A glycine in a loop of the target, with no side chain to cover its backbone, sits beside helices rich in glutamate. This site belongs to 5-carboxymethyl-2-hydroxymuconate Delta-isomerase from Alphaproteobacteria, and the design facing it is a 92-residue minibinder. All structures and binding changes here come from computer prediction, not from laboratory measurement.

Target sequence: MAHAIVEYSENIENIINLQDLIDKIHQCCLETGVFPAQGMRTRGVKRELFRVGNVNEEAFFVHIQIKMGPGRKENEKQRAMEEIFSVLELETENLRKKAPVALSIEVNELPEKLRINNNNLRDFNSIS

Starting binder: HEEVSPEEIERRKERFLEEFKEIVRRFEEEYEGVKDSSEVLRGYLETYRELYKKFLEILGDLEDDEDVMEFYRKLVDRLRAVMQEILRRNAQ

Computed backbone of the complex, before any changes:
């Protein structure tokens, strides 16, 4: 199983199509080959209460937390992290040209045994 | 699941490798001399998506085979190295 959690400042939702960003991040996660396709969950988390840096202008943030099962090589995790972050950079490029924006990403490994995963997504894929 | 022979898997890997080489060649040609790093990065991500679509077409039914997925990941690493070299070369 794997999770991509896209945490963002509330003020960004009227500027960026967040569902579109979520879809692009999810697609990138699949394309990396690092995460199981039917085990990948990507979601947004809105933050109504926040402060970003110490600037005079209205500021924005987006933080991506990847939670993944163990077993991938460090260089594979590094590549996936960088590719997912590149999607975020490109999707926020226009905003970053005219406003203060803090972007970040981190990857965390889930415990080997202290996790439970149960999903039926493979039961709904077409055979082709 | 056990219906795909090792010989068929190797034939599909060879087909995918041919697609990879063509995709890389087109990417290198299109972005040679392009100085805007954001433009190169966008092209890379589109190329990456194209490569994944080809993977799904040729090898997608084998996505639970770790050797197949390792083969795919090695080629993705190669594509990223190509993009990084283009960015380095074009910045000169």
């Amino acid at each position: 199983m794997a999770h991509a959690i896209v945490e963002y400042s509330e003020n960004i939702e009227n500027i960026i199509n967040l569902q579109d960003l979520i879809d692009k991040i999810h697609q990138c996660c699949l394309e990396t080959g690092v995460f199981p396709a039917q085990g990948m969950r990507t979601r947004g988390v809105k933050r109504e209460l926040f402060r970003v840096g110490n600037v005079n202008e209205e500021a924005f943030f987006v933080h991506i937390q990847i939670k993944m099962g163990p077993g991938r090589k460090e260089n594979e995790k590094q590549r996936a992290m960088e590719e997912i972050f590149s999607v975020l950079e490109l999707e926020t490029e226009n905003l970053r040209k005219k406003a203060p924006v803090a972007l970040s990403i981190e990857v965390n490994e889930l415990p080997e045994k202290l996790r439970i995963n149960n999903n039926n997504l493979r039961d709904f894929n077409s055979i082709s | 699941h056990e219906e795909v022979s090792p010989e068929e898997i190797e034939r599909r890997k060879e087909r995918f490798l041919e697609e990879f080489k063509e995709i890389v060649r087109r990417f290198e040609e299109e972005y040679e001399g392009v100085k805007d790093s954001s433009e190169v990065l966008r092209g890379y991500l589109e190329t990456y998506r194209e490569l994944y679509k080809k993977f799904l077409e040729i090898l997608g039914d084998l996505e639970d085979d770790e050797d197949v997925m390792e083969f795919y990941r090695k080629l993705v690493d190669r594509l990223r190295a190509v993009m990084q070299e283009i960015l380095r070369r074009n910045a000169q």

Every mutation is in the binder. Each mutant is built from, and compared with, the best design so far, called the reference.

Is the binder predicted to be worse after Leu41Gln/Arg42Val/Arg49Lys/Arg73Ala? Yes, far worse, so the starting design remains the reference. There, Leu41 and Arg42 rest on target Leu90, Arg49 pairs with target Glu31, and Arg73 hydrogen-bonds to the backbone of target Gly33 while pairing with target Glu76. The mutant cannot be placed reliably, and the damage cannot be assigned to any one mutation.

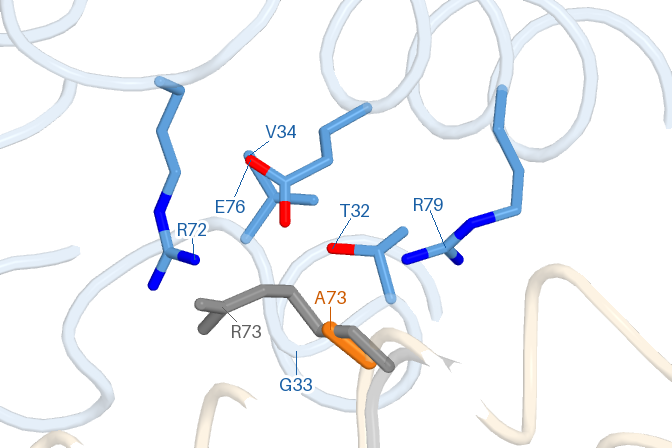
Arg73Ala, with the old side chain in gray, the new one in orange, and target residues including Gly33 and Glu76 in blue. These views use one predicted model apiece and draw its polar contacts as dashes; a bond that most other predictions lack is treated as absent in the text.

Is predicted binding worse or better with Arg80His/Gln84Lys? Better, and this mutant becomes the reference. His80 gives up the arginine's salt bridges to target Glu82 and Glu83, but hydrogen-bonds to the former and lies against the latter. Lys84 forms a salt bridge with target Glu82 where glutamine had no lasting contact. Moving the positive charge one helical turn along may suit this acidic patch.

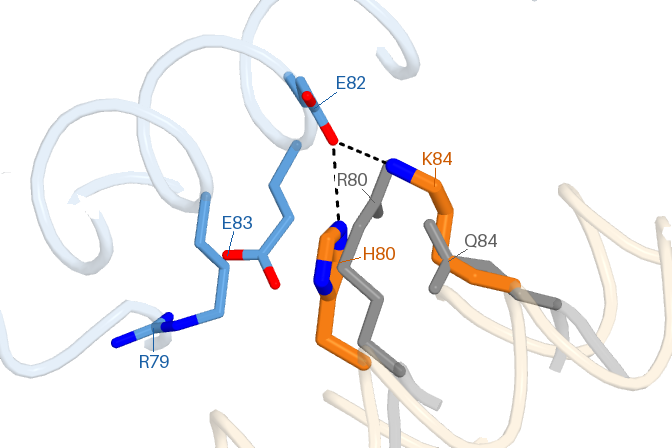
Arg80His/Gln84Lys beside target Arg79, Glu82 and Glu83.

If the binder carried Leu41Arg/Arg73Asn, would its modelled binding get stronger? No, it would weaken greatly, with no dependable bound position. Leu41 lies against target Ser86 and Leu90, a spot that may be unwelcoming to a charge. Asparagine at 73 is neutral and probably too short to reproduce the arginine's hold on target Gly33 and Glu76.

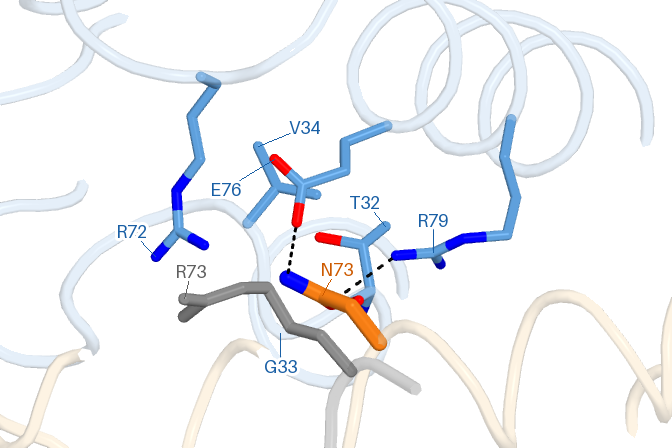
Arg73Asn near target Gly33, Val34 and Glu76.

Does the Leu41Asn/His80Asp mutant retain less predicted affinity than the reference? Yes, far less, and how it would dock is uncertain. Asparagine puts a polar group where leucine meets target Leu90. Aspartate replaces the histidine that bonds to target Glu82, and its negative charge could be repelled there.

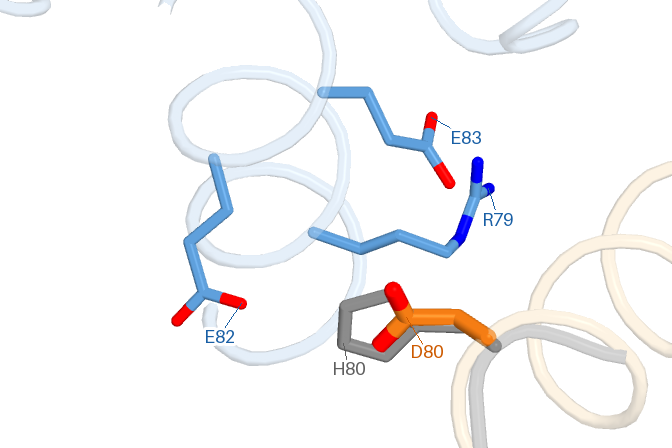
His80Asp overlaid on the reference's pose, with target Arg79, Glu82 and Glu83.

Does Tyr52His/Arg73Asn make a worse binder in the prediction? Yes, a much worse one, which finds no convincing placement. The reference's Tyr52 covers target Leu30 and Glu31, and the smaller, more polar histidine may do so poorly. Losing the arginine that reaches the target's Gly33 loop could equally explain the result.

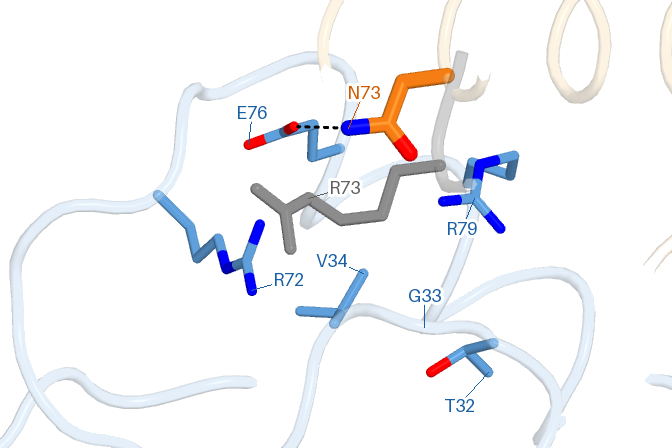
Arg73Asn with target Thr32, Gly33 and Glu76.

Is computed binding worse or better with Val76Tyr/Lys84Tyr? Far worse. Val76 touches target Arg79, while Tyr76 also reaches target Thr32 and Glu83. However, Tyr84 only grazes target Glu82, so that salt bridge is gone, and binder Tyr48 loses its hydrogen bond to target Arg79. The added packing may be too little compensation, or the ring at 76 may crowd the interface.

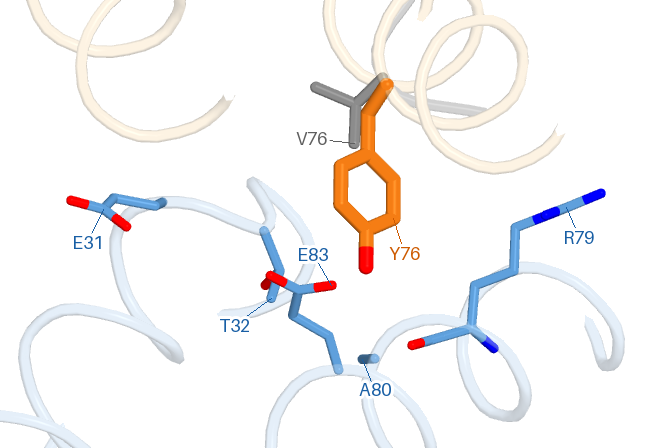
Val76Tyr among target Thr32, Arg79 and Glu83.

Would Ser38Lys/Tyr48Val be expected to strengthen binding? Yes, by a wide margin, and both mutations enter the reference. Lys38 turns a hydrogen bond with target Glu93 into a salt bridge. Val48 keeps contact with target Glu31 but sheds the tyrosine's other contacts, including hydrogen bonds to target Arg79 and Glu83. Those losses do not explain a gain, though a smaller side chain might let the helices settle more comfortably.

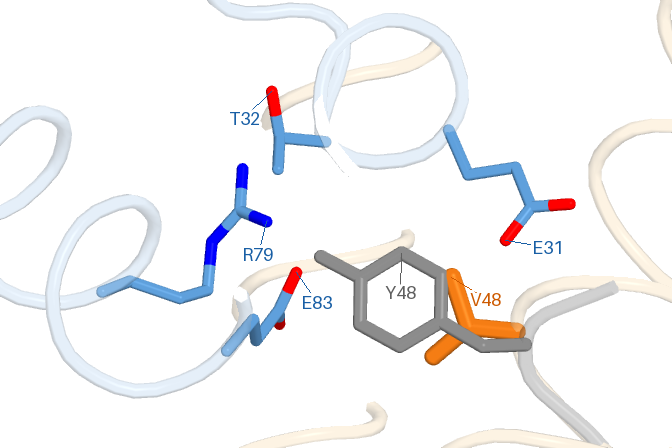
Tyr48Val facing target Glu31, Thr32, Arg79 and Glu83.

Does Leu41Asp/Val48Met/Arg49Glu/Asp77Thr leave less modelled affinity than the reference has? Yes, much less, and no trustworthy complex emerges. The mutations remove the charges that pair Arg49 with target Glu31 and Asp77 with target Arg79. They also add bulk at 48 and bring new acids toward an already acidic surface, so repulsion is one plausible cause.

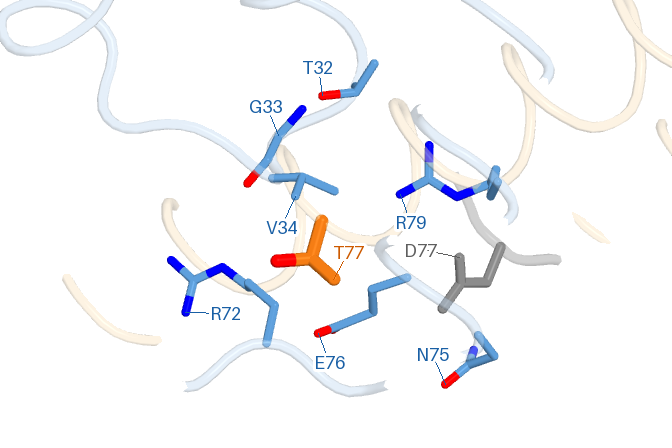
Asp77Thr overlaid on the reference's pose, near target Asn75, Glu76 and Arg79.

Is the binder predicted to be worse after Glu2Ser/Val24Ala/Gly33Asn/Leu75Ala? No, it comes out about the same, and the reference stands. None of these binder positions makes a lasting contact with the target before or after mutation, which fits the neutral result.

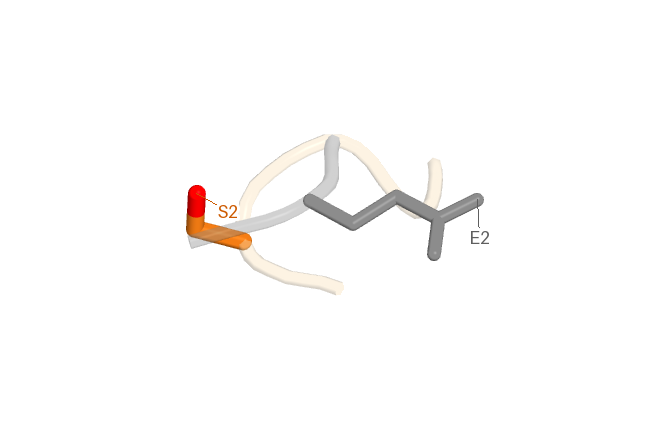
Glu2Ser, with no target residue close enough to be drawn.

Is modelled binding worse or better with Tyr52Val/Arg73Glu? Much worse, with the binder's placement unresolved. Valine removes the ring that rests on target Leu30 and Glu31. Glutamate reverses the charge facing target Glu76, probably turning attraction into repulsion, and the nearby positive charge of target Arg72 evidently does not rescue the mutant.

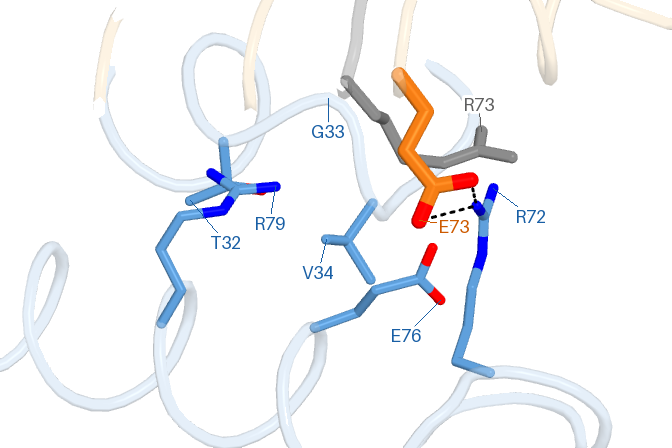
Arg73Glu near target Gly33, Arg72 and Glu76.

If the binder carried Gly33Asn/Tyr52Phe/Arg73Asn/Lys84Asn, would predicted binding get stronger? No, it would fall sharply, leaving no reliable pose. Gly33Asn is tolerated in an earlier mutant, and phenylalanine preserves the ring at 52. Suspicion therefore falls mainly on removing Arg73 and Lys84, the partners of target Glu76 and Glu82.

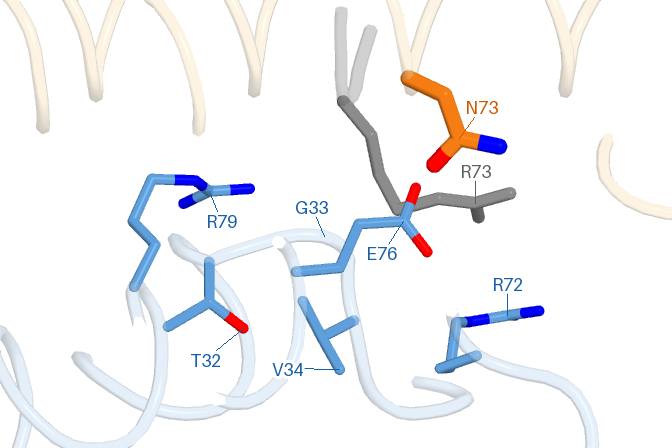
Arg73Asn overlaid on the reference's pose, beside target Gly33, Val34 and Glu76.

Does the Lys38Tyr/Glu63Trp mutant retain less computed affinity? No, it retains about the same, and is not carried forward. Tyr38 trades the salt bridge to target Glu93 for packing along target Glu89, Leu90 and Glu93 and a hydrogen bond to target Arg96. Glu63 only brushes target Ala37, whereas Trp63 leans on target Arg122. The extra contacts bring no clear net benefit.

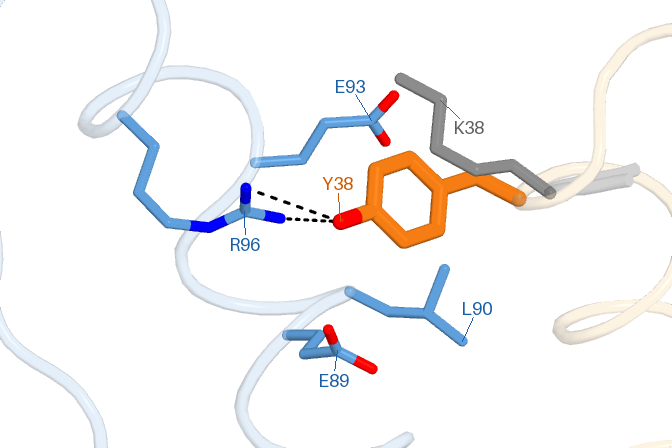
Lys38Tyr beside target Glu89, Leu90, Glu93 and Arg96.

Is the binder expected to be worse after Tyr44Asn/Glu70Gln/Arg73Asp/Val76Trp? Yes, far worse, and it cannot be docked with confidence. In the reference, Tyr44 hydrogen-bonds to target Glu83, while Glu70 hardly reaches target Lys73. Losing that tyrosine, setting an acid opposite target Glu76, or forcing tryptophan into the valine's place by target Arg79 could each be costly.

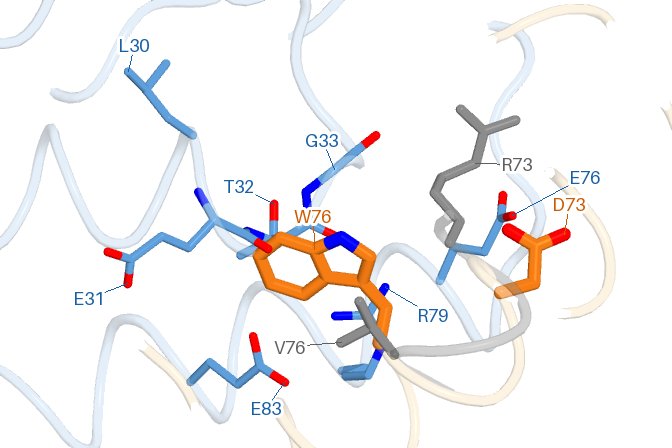
Arg73Asp/Val76Trp overlaid on the reference's pose, with target Gly33, Glu76, Arg79 and Glu83.

Is predicted binding worse or better with Arg42Trp/Val76Lys? Far worse. Trp42 still meets target Leu90 but loses the salt bridge to target Glu93. Lys76 leaves target Arg79 for target Thr32 and a salt bridge with target Glu83, while binder His80 loses its hydrogen bond to target Glu82. The new charge pair apparently cannot make up for the disruption.

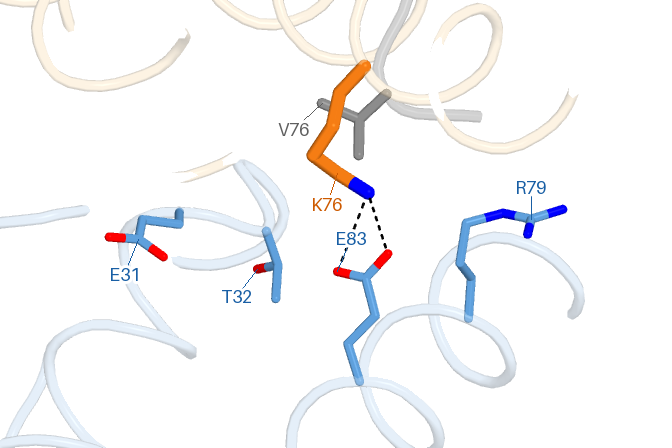
Val76Lys among target Thr32, Arg79 and Glu83.

Would Glu2Ser/Leu41Val/Asp77Glu/Arg89Lys strengthen modelled binding? Yes, and all four mutations pass into the reference. Glu77 keeps the aspartate's salt bridge to target Arg79, and also hydrogen-bonds to target Asn75 and lies against target Glu76. Val41 stays nonpolar but only skims target Ser86, and positions 2 and 89 have no steady contact. The longer acid is the likeliest contributor, though it is not tested alone.

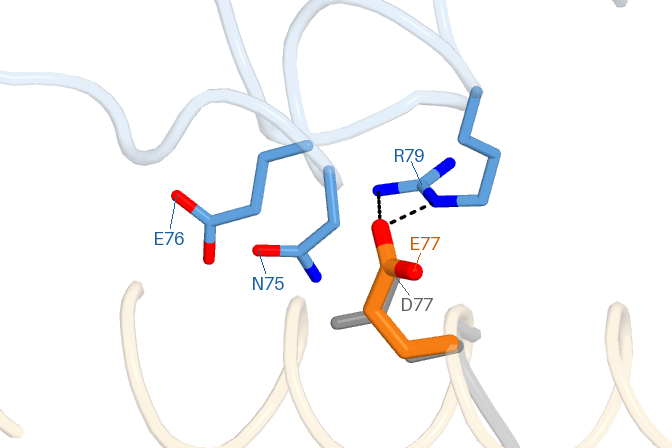
Asp77Glu beside target Asn75, Glu76 and Arg79.

Does the Tyr52Val/Lys84His mutant retain less predicted affinity than the reference? Yes, far less. Val52 still touches target Glu31 but no longer reaches target Leu30, and His84 exchanges the salt bridge with target Glu82 for a hydrogen bond. Binder Val48 and Arg49 also lose their packing against target Glu31, as does binder Arg42 against target Leu90, suggesting that the binder's second helix sits less snugly.

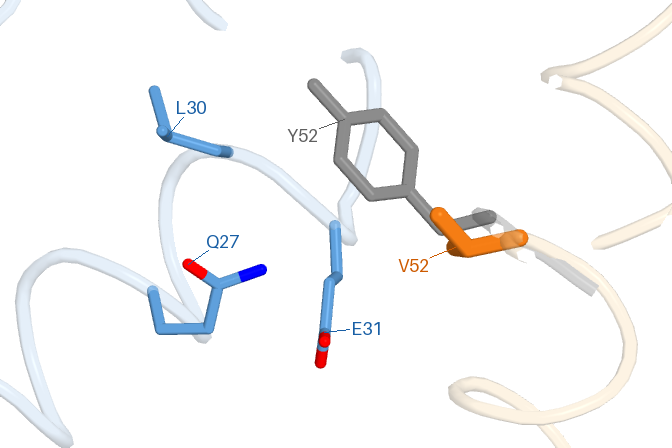
Tyr52Val facing target Gln27, Leu30 and Glu31.

Is the binder computed to be worse after Ser2Glu/Lys38Glu? No, it is about the same, and the reference is kept. Position 2 still has no steady contact, while Glu38 replaces the salt bridge to target Glu93 with a like charge. The contacts do not explain why this is tolerated. It hints that the earlier gain from Ser38Lys/Tyr48Val owes more to the valine.

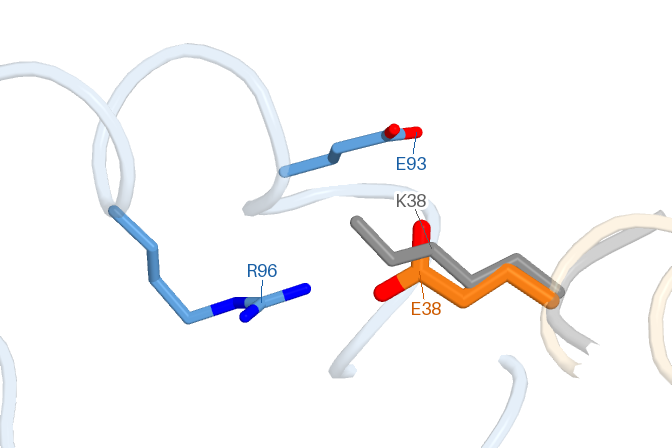
Lys38Glu near target Glu93 and Arg96.

Which design is best overall? The one carrying Glu2Ser/Ser38Lys/Leu41Val/Tyr48Val/Asp77Glu/Arg80His/Gln84Lys/Arg89Lys, which has a confidently modelled interface and is predicted to bind far better than the start.

Final binder: HSEVSPEEIERRKERFLEEFKEIVRRFEEEYEGVKDSKEVVRGYLETVRELYKKFLEILGDLEDDEDVMEFYRKLVERLHAVMKEILRKNAQ

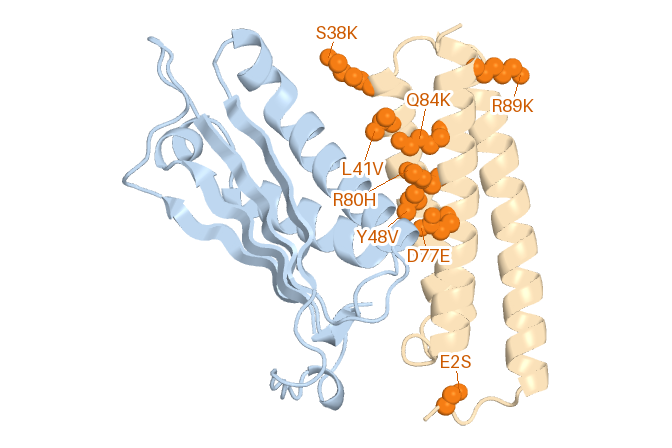
The whole final complex, with the target in pale blue, the binder in pale orange, and side chains that differ from the start as orange spheres.

What does this target want from a binder? Since mutations always come in groups here, each preference is an inference. On the binder's third helix, the predictions favor arginine at 73, reaching the backbone of target Gly33 and the charge of target Glu76; every mutant lacking it fares far worse. They also favor a compact valine at 76 and glutamate at 77 against target Arg79, with histidine at 80 and lysine at 84 engaging target Glu82.

On the second helix, they favor a nonpolar residue at 41, arginine at 42 for target Glu93, and tyrosine at 44 for target Glu83. Around target Glu31 they favor a small valine at 48, arginine at 49 and tyrosine at 52. Position 38 accepts quite different side chains. The predictions argue against polar or charged residues at 41, shrinking the side chain at 52, bulk or charge at 76, losing the positive charge at 73 or 84, and placing acids opposite target Glu31, Glu76 or Glu82.